The target is an RNA methyltransferase from a Bacillota bacterium.

Target sequence: MITSRQHPEVKELLKLSQRKHRLRQGQFLAEGLRLVEDGLAAGWIPVKLVVSPPLLSKRAAAALAQWDYPRLELAPELMALACDTETSQGVMALFPLPECNLDSIRGELVLVLDGISDPGNAGTLLRSGAAVGVSGLIATAGTADLSSPKVVRASMGGVFRVPWVMDAEPDQVVSWAKTEGWQLVTLEPRGGIPYHRFAYKDKLALVVGSEADGVGTEIASACSAAVTIPMPGGLESLNAAIAATLVLYQVLIYRGL

Starting nanobody, numbered sequentially along the chain: EVQLVESGGGVVQPGGSLRLSCAASGFTFSKYSMSWVRQAPGKGPEWVSSIRVQWGLLGYADSVKGRFTISRDNSKNTLYLQMNSLRPEDTALYYCARDKRGGGSYRDGSYFDHSSQGTLVTVSS

This is the structural model for those sequences.
């Protein structure tokens, strides 16, 4: 059991709280037993496990006994420094952060997050994308870091199931859609075609913008259409993640769900 | 005992096609990312393509994008490389490699823990 913050592996682990180190090392953290189980169930192989035996529940200890992966054993106080949450379960894993580019995305349904800065919304959109079976999720610059502990946790395992691209420039997204034949459609609170009446094309990229600024000008100018969720109850808009989820499921219905 | 056995090499004219196969045994094939690597005469190893367990993500070297397609059939424990529009510069010894579990970058070759002996592909008129 490691007790020193000066241990080389502890130093490297603690650096992963920072985006630049996650990108440089090509790794991200999954905190908690359920999230680690989600990664394993999706076929991902951890670089290593990080455990603190004194903090383990009986279920966590039993699960860890079944796993034969490299592991780092930390004292509870070091584990607390590495965790994003206030109460550690004594288990986390380092997973590879794959290099995924726009040209890696295949399939027929993609979600584009344009400036979604809230980690909760970004994680929920990964979760919804996983539930629907989107082929990819593209985050433009200004969107919450998809590799961050908060987004990873909020995704509820979606991070392992949906290929995602970070830091895409708006002009790259537009060029990609044009070159690869994707229909870009924005989700707008007002003024779009009713989402349940829209004729979704076979290769669809649904663009969701920030609540404050909406979809940026460059992407918006390239979109062929906008869709809107009618609000007969008089409310002016929905949370961006909830609204996008409704449209994603409408696309499934349109395609024969 | 991990074994990787490749086949499908040969001589082909420029613009032609070949399909390489790599039969895997001695490990749970579906749990590992797999790669194709090539080595031209007098040169070092060059990563060609990978298929990762993470999302089933496909990767290609810039020199082969649009021409080569990697795939796998987990029920047959077999990795494939479909090579189209072949050029003389594609001439090399091609081998498949198994990625280290939880390893790093595919591009420098240090990520692999096992490889096959290789099959020669010659592209000439």
């Amino acid at each position: 059991m490691i007790t020193s913050r000066q241990h080389p592996e502890v130093k490297e682990l603690l650096k992963l709280s920072q985006r630049k180190h996650r990108l440089r090392q090509g790794q991200f953290l999954a905190e908690g037993l359920r999230l680690v189980e989600d990664g394993l169930a999706a076929g991902w192989i951890p670089v290593k496990l990080v455990v603190s035996p004194p903090l383990l529940s009986k279920r966590a200890a039993a699960a860890l006994a079944q796993w034969d992966y490299p592991r780092l054993e930390l004292a509870p106080e070091l584990m607390a420094l590495a965790c994003d949450t206030e109460t550690s379960q004594g288990v986390m894993a380092l997973f590879p952060l794959p290099e995924c580019n726009l040209d890696s995305i295949r399939g027929e349904l993609v979600l584009v997050l344009d400036g979604i800065s809230d980690p909760g919304n970004a994680g929920t959109l990964l979760r919804s994308g996983a539930a629907v079976g989107v082929s990819g999720l593209i985050a433009t610059a200004g969107t919450a870091d998809l590799s961050s502990p908060k987004v990873v946790r909020a995704s509820m395992g979606g991070v392992f199931r949906v290929p995602w691209v970070m830091d895409a420039e708006p002009d790259q997204v537009v060029s990609w859609a044009k070159t690869e034949g994707w229909q870009l459609v924005t989700l707008e609170p007002r003024g779009g075609i009713p989402y349940h009446r829209f004729a979704y094309k076979d290769k669809l990229a649904l663009v969701v913008g920030s609540e404050a600024d909406g979809v940026g000008t460059e992407i918006a100018s390239a979109c062929s259409a906008a869709v809107t969720i009618p609000m007969p109850g008089g409310l002016e808009s929905l949370n961006a993640a909830i609204a996008a989820t409704l449209v994603l499921y409408q696309v499934l219905i349109y395609r024969g769900l | 005992e991990v074994q990787l056995v490749e086949s499908g090499g040969g001589v082909v004219q420029p613009g032609g096609s070949l399909r390489l196969s790599c039969a895997a045994s001695g490990f749970t094939f579906s749990k590992y990312s797999m790669s194709w690597v090539r080595q031209a005469p007098g040169k070092g190893p060059e990563w060609v393509s990978s298929i990762r367990v993470q999302w089933g993500l496909l990767g290609y070297a810039d020199s082969v994008k649009g021409r080569f397609t990697i795939s796998r059939d987990n029920s047959k424990n077999t990795l494939y490389l479909q090579m189209n529009s072949l050029r003389p510069e594609d001439t090399a010894l091609y081998y498949c490699a198994r990625d280290k579990r939880g390893g790093g970058s595919y591009r420098d070759g240090s990520y692999f823990d096992h490889s096959s002996q290789g099959t020669l592909v010659t592209v000439s008129s």

None of these binders has been made or assayed; all structures and binding effects are computed predictions.

With Trp55 changed to Arg, the binder is predicted to fall far short of the template, the best design so far (here the starting nanobody). Trp55, in CDR2, lies against target residues Trp44, Pro98, Cys100 and Arg161 through Trp164, and hydrogen bonds to the target backbone at Val159, Phe160 and Val162. The Arg variant has no reliable bound pose, probably because a flexible, charged side chain suits this largely nonpolar site poorly.

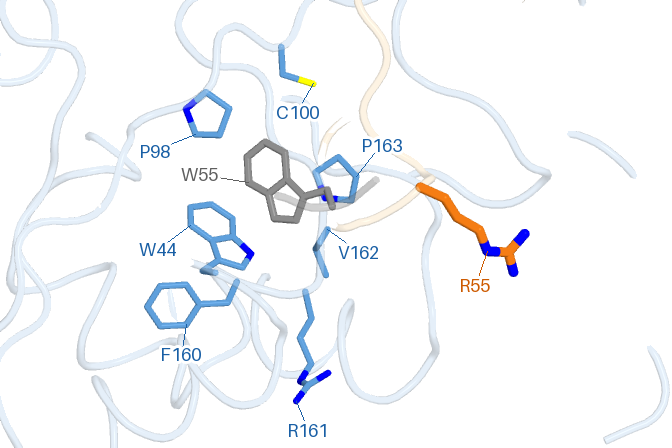
Trp55 to Arg, laid onto the template's pose, with the old side chain gray, the new one orange and target residues, including Trp44, Pro98 and Pro163, blue. These views use one predicted model apiece and draw its polar contacts as dashes; the text goes by what most predictions agree on, which may be fewer bonds.

Changing Val53 to Ile and Leu58 to Tyr gives a much worse predicted binder. In the template, these CDR2 residues only graze the target, at Gly43 and Ser104 respectively. The variant cannot be placed with confidence. Added bulk may disturb the loop, but neither change can be singled out.

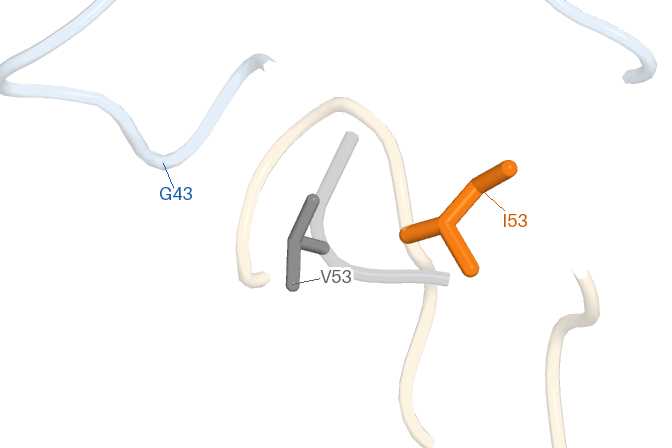
Val53 to Ile, beside target Gly43.

When Trp55 is changed to His, predicted binding gets much worse, and no dependable pose remains. Histidine keeps an aromatic ring and can hydrogen bond, but is probably too small and polar to replace the indole between target Trp44 and Pro163.

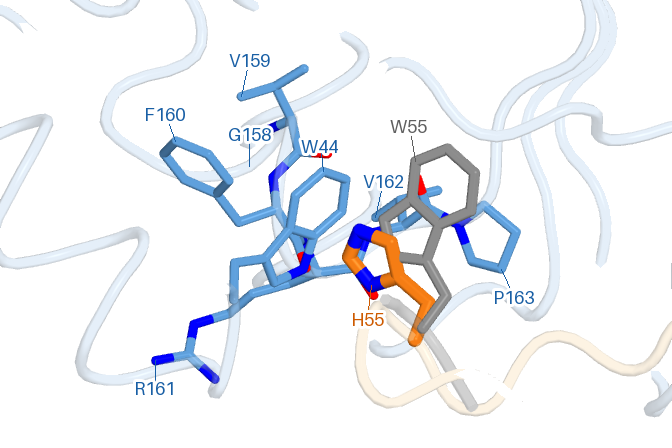
Trp55 to His, laid onto the template's pose, with target Trp44 and Gly158 through Pro163.

For the Trp55 to Val variant, predicted affinity falls steeply relative to the template. The binder's position on the target becomes uncertain. Valine is nonpolar but short and has no side-chain hydrogen bond donor, which suggests that hydrophobicity alone is insufficient here.

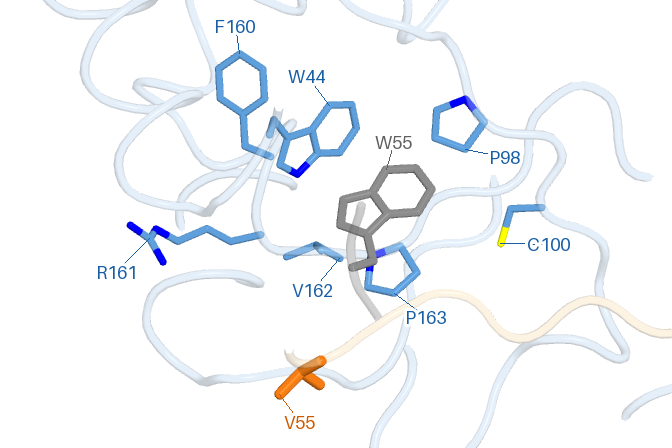
Trp55 to Val, laid onto the template's pose, near target Trp44, Pro98 and Pro163.

With Arg52 changed to Asn, the binder is expected to underperform the template by a wide margin. Arg52, in CDR2, rests against Pro98 in a target loop, whereas the variant finds no convincing pose. The shorter asparagine may be unable to reach the proline ring.

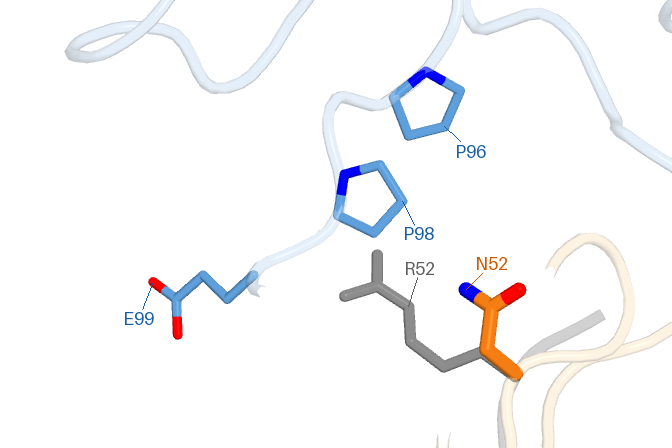
Arg52 to Asn, laid onto the template's pose, with target Pro96, Pro98 and Glu99.

Leu57 to Ile yields a far weaker binder in the prediction. Leu57, also in CDR2, sits against target Cys100, and its isomer leaves the complex poorly defined. Since size and hydrophobicity hardly differ, branching next to the backbone may be the difficulty.

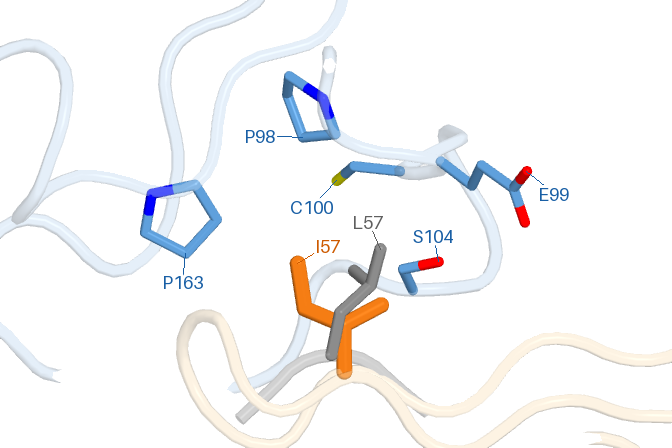
Leu57 to Ile, near target Cys100, Ser104 and Pro163.

When Arg52 is changed to Gly, modelled binding gets much worse, with no trustworthy pose. Glycine removes the side chain that meets target Pro98 and may also loosen the binder loop carrying Trp55.

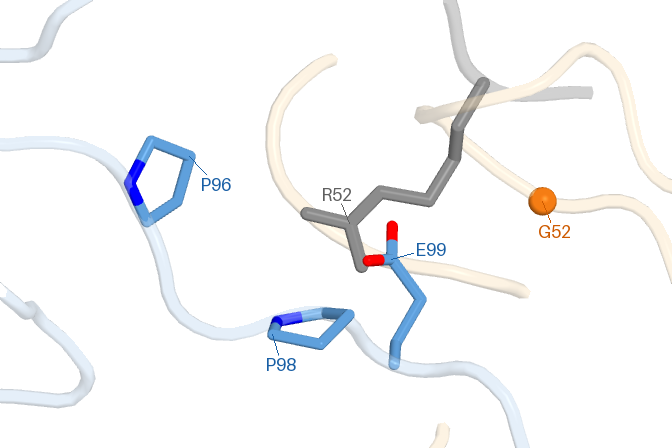
Arg52 to Gly, with target Pro96, Pro98 and Glu99.

For the Gln54 to Leu variant, computed affinity drops far below the template's. Gln54, in CDR2, contacts target Trp44 and Pro98, as its neighbor Trp55 does. Leucine might seem suited to those rings, yet the variant has no reliable placement. The template's contacts do not explain the loss.

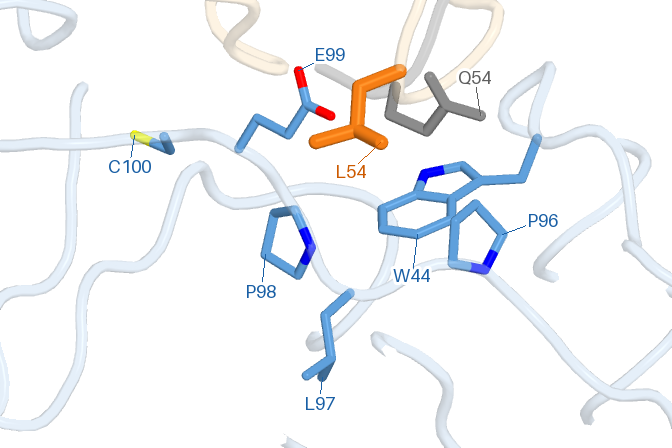
Gln54 to Leu, with target Trp44 and Pro96 through Cys100.

With Lys31 changed to Trp, the binder is predicted to outperform the template. Lys31, in CDR1, only brushes target Ile45, while tryptophan lies against Ile45, Tyr69 and Pro70, a nonpolar patch that plausibly favors a broad ring. The pose also shifts. Binder Arg52 trades its packing with target Pro98 for a hydrogen bond to the Glu99 backbone, binder Leu57 gains contact with target Pro163, and binder Arg101 hydrogen bonds to the backbone of target Pro46. This variant becomes the template.

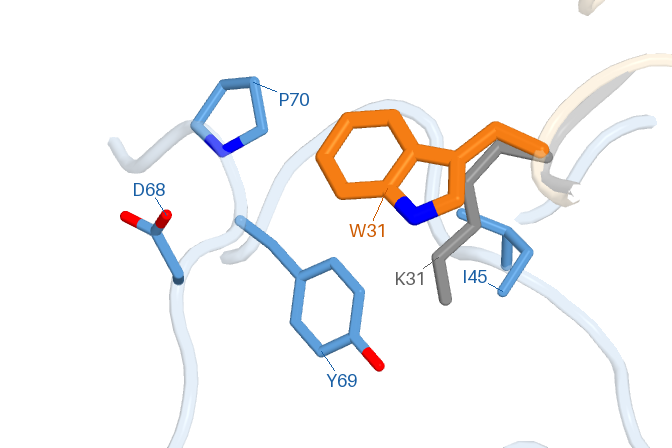
Lys31 to Trp, with the old binder laid onto the new pose, near target Ile45, Tyr69 and Pro70.

Changing Trp31 back to Lys and Trp55 to Phe gives a much worse predicted binder. Trp31's ring is gone, and no pose can be assigned confidently. The starting nanobody holds a pose with Lys31 and differs from this variant only at position 55, which implicates Phe55. Its ring is smaller than an indole and cannot donate a hydrogen bond.

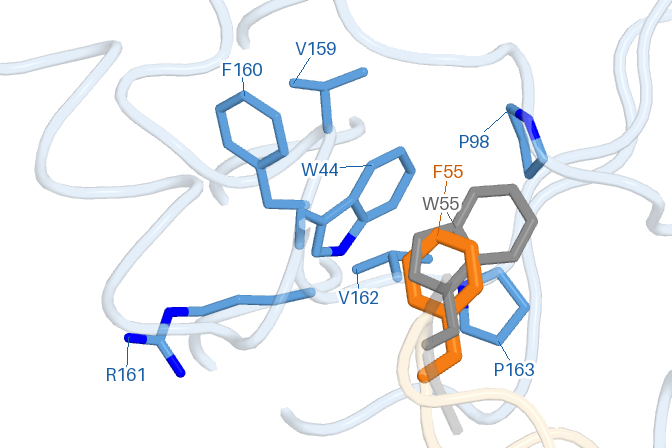
Trp55 to Phe, with target Trp44, Pro98 and Val159 through Pro163.

When Trp31 is changed to Leu and Arg52 to Gln, predicted binding gets much worse. Leu31 keeps target Ile45 but loses Tyr69 and Pro70, while Gln52 preserves the hydrogen bond to the target's Glu99 backbone. Binder Arg101 gives up its bond to target Pro46 and leans on Ile45. Reduced coverage at position 31 is a plausible cause, although the two changes are not separated.

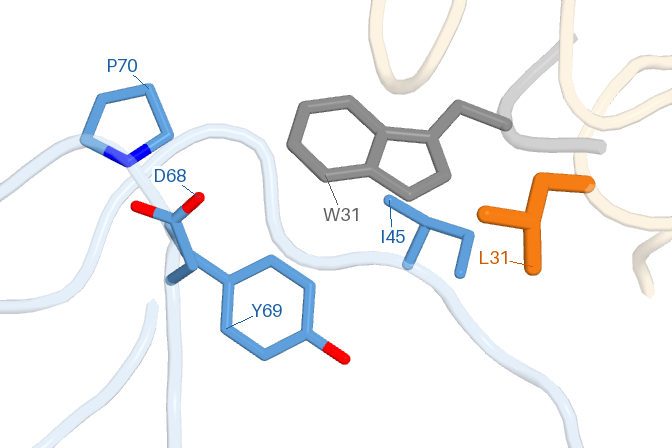
Trp31 to Leu, with target Ile45, Asp68, Tyr69 and Pro70.

For the variant combining Ser30 to Glu with Arg52 to Met, predicted affinity rises. In CDR1, Ser30 has no consistent target contact, and Glu30 just reaches target Ile45. Met52 loses the backbone hydrogen bond and only skims target Pro98 and Glu99, while binder Arg101 gains packing against target Val47. These small differences do not clearly explain the gain, and neither change can be credited alone, but position 52 evidently does not require a positive charge. Both changes enter the template.

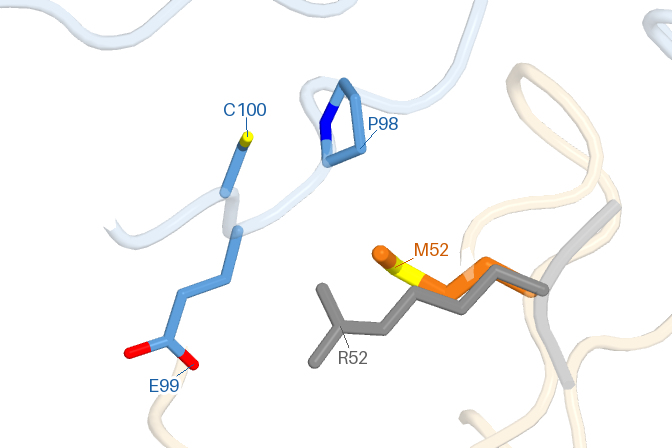
Arg52 to Met, with target Pro98, Glu99 and Cys100.

With Trp31 changed to His and Trp55 to Leu, the binder is predicted to perform far below the template. No credible pose remains. Smaller side chains replace both the ring on the target's Ile45 patch and the ring beside target Trp44, probably weakening two anchors at once.

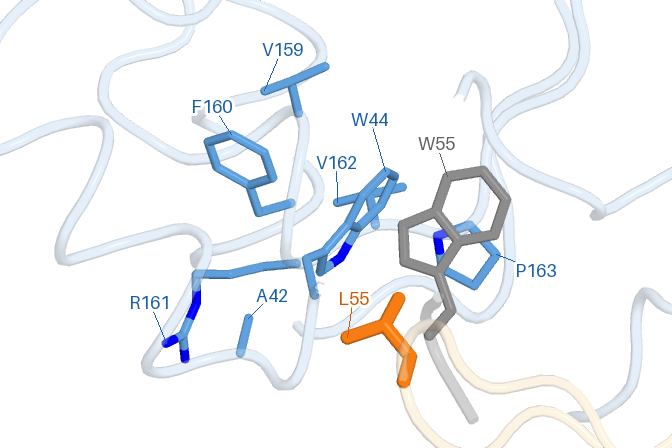
Trp55 to Leu, with target Ala42, Trp44 and Val159 through Pro163.

Trp55 to Leu alone makes a much poorer predicted binder. Leu55 retains only target Arg161 and Pro163 and makes none of the tryptophan's hydrogen bonds. Binder Gln54 also loses target Pro98, and binder Arg101 loses target Val47. A pose nevertheless survives, which suggests that replacing Trp31 contributes to its loss in the preceding variant.

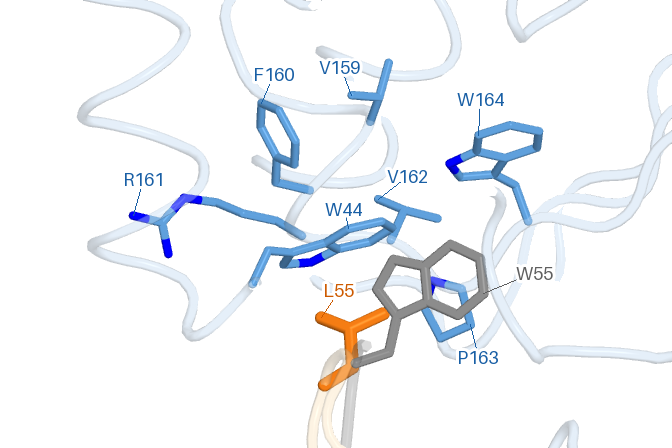
Trp55 to Leu, with target Trp44 and Val159 through Trp164.

When Leu57 is changed to His, computed binding deteriorates sharply. His57 keeps target Pro163 but exchanges Cys100 for Ser104. Binder Trp55 loses its hydrogen bond to the backbone of target Val159, and binder Arg101 comes away from target Val47. The polar ring may fit less well than leucine and unsettle the nearby tryptophan.

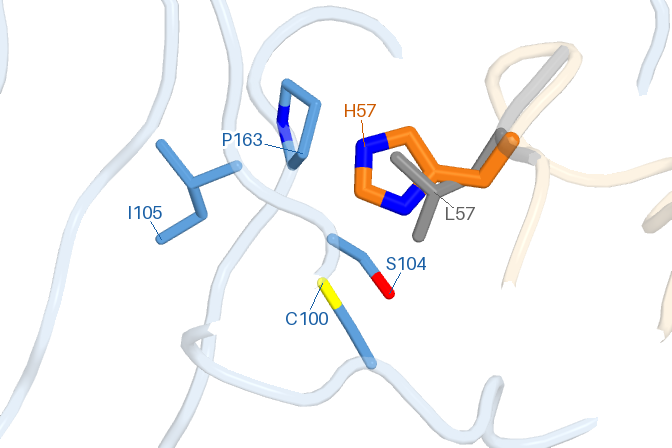
Leu57 to His, with target Cys100, Ser104, Ile105 and Pro163.

For the Gly109 to Leu variant, predicted affinity rises relative to the template. Neither residue makes a lasting contact with the target, so the contacts offer no explanation. Replacing glycine might restrict the binder's local backbone and help indirectly. The change is kept.

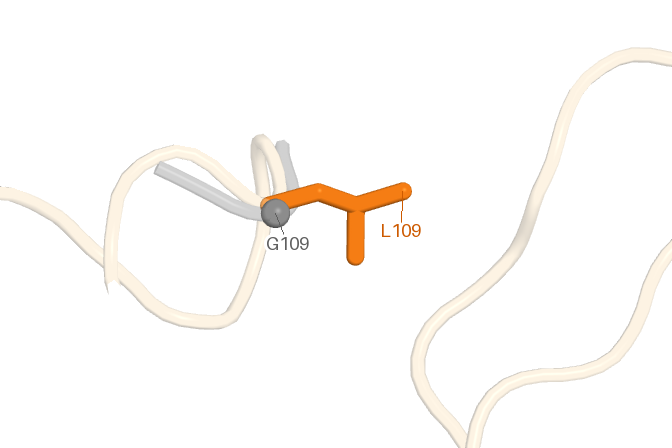
Gly109 to Leu, with no target residue near enough to be drawn.

The best design overall carries Ser30 to Glu, Lys31 to Trp, Arg52 to Met and Gly109 to Leu, and is predicted to bind far better than the starting nanobody.

Final sequence: EVQLVESGGGVVQPGGSLRLSCAASGFTFEWYSMSWVRQAPGKGPEWVSSIMVQWGLLGYADSVKGRFTISRDNSKNTLYLQMNSLRPEDTALYYCARDKRGGGSYRDLSYFDHSSQGTLVTVSS

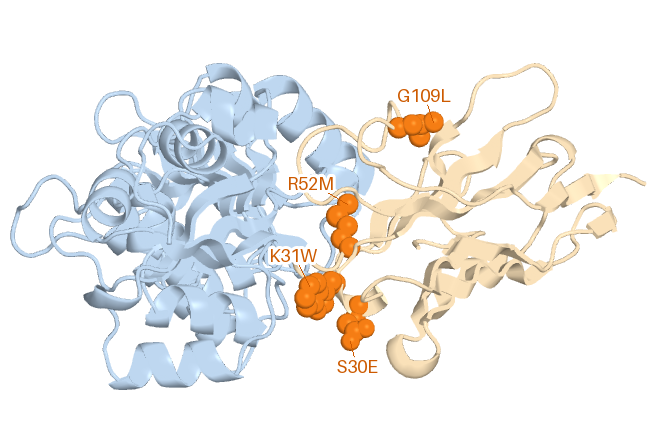
The final complex, with the target pale blue, the binder pale orange and side chains that differ from the start as orange spheres.

Against this target, the predictions favor a binder with two tryptophans on largely nonpolar surfaces. Trp55 is central, combining broad packing around target Trp44, Pro98 and Pro163 with hydrogen bonds to the target backbone. Trp31 covers target Ile45, Tyr69 and Pro70. Around Trp55, the predictions favor Gln54 and Leu57, and apparently a long, flexible side chain at position 52, where Met is favored together with Glu30. Leu is preferred to Gly at 109, outside the contact surface.

Positions that are never varied complete the modelled interface. Binder Lys65 forms a salt bridge with target Asp103, although binder Asp62 places a like charge nearby. Binder Arg101 engages target Ile45 through Val47, and binder Gly103 shares a backbone hydrogen bond with target Gln25. Binder Ser105 and Tyr106 hydrogen bond to target Glu99, and the tyrosine also to target Asn101.

The predictions argue against smaller or charged residues at position 55, Asn or Gly at 52, Leu at 54, Ile or His at 57, enlarging 53 and 58 together, and giving up the broad ring at 31.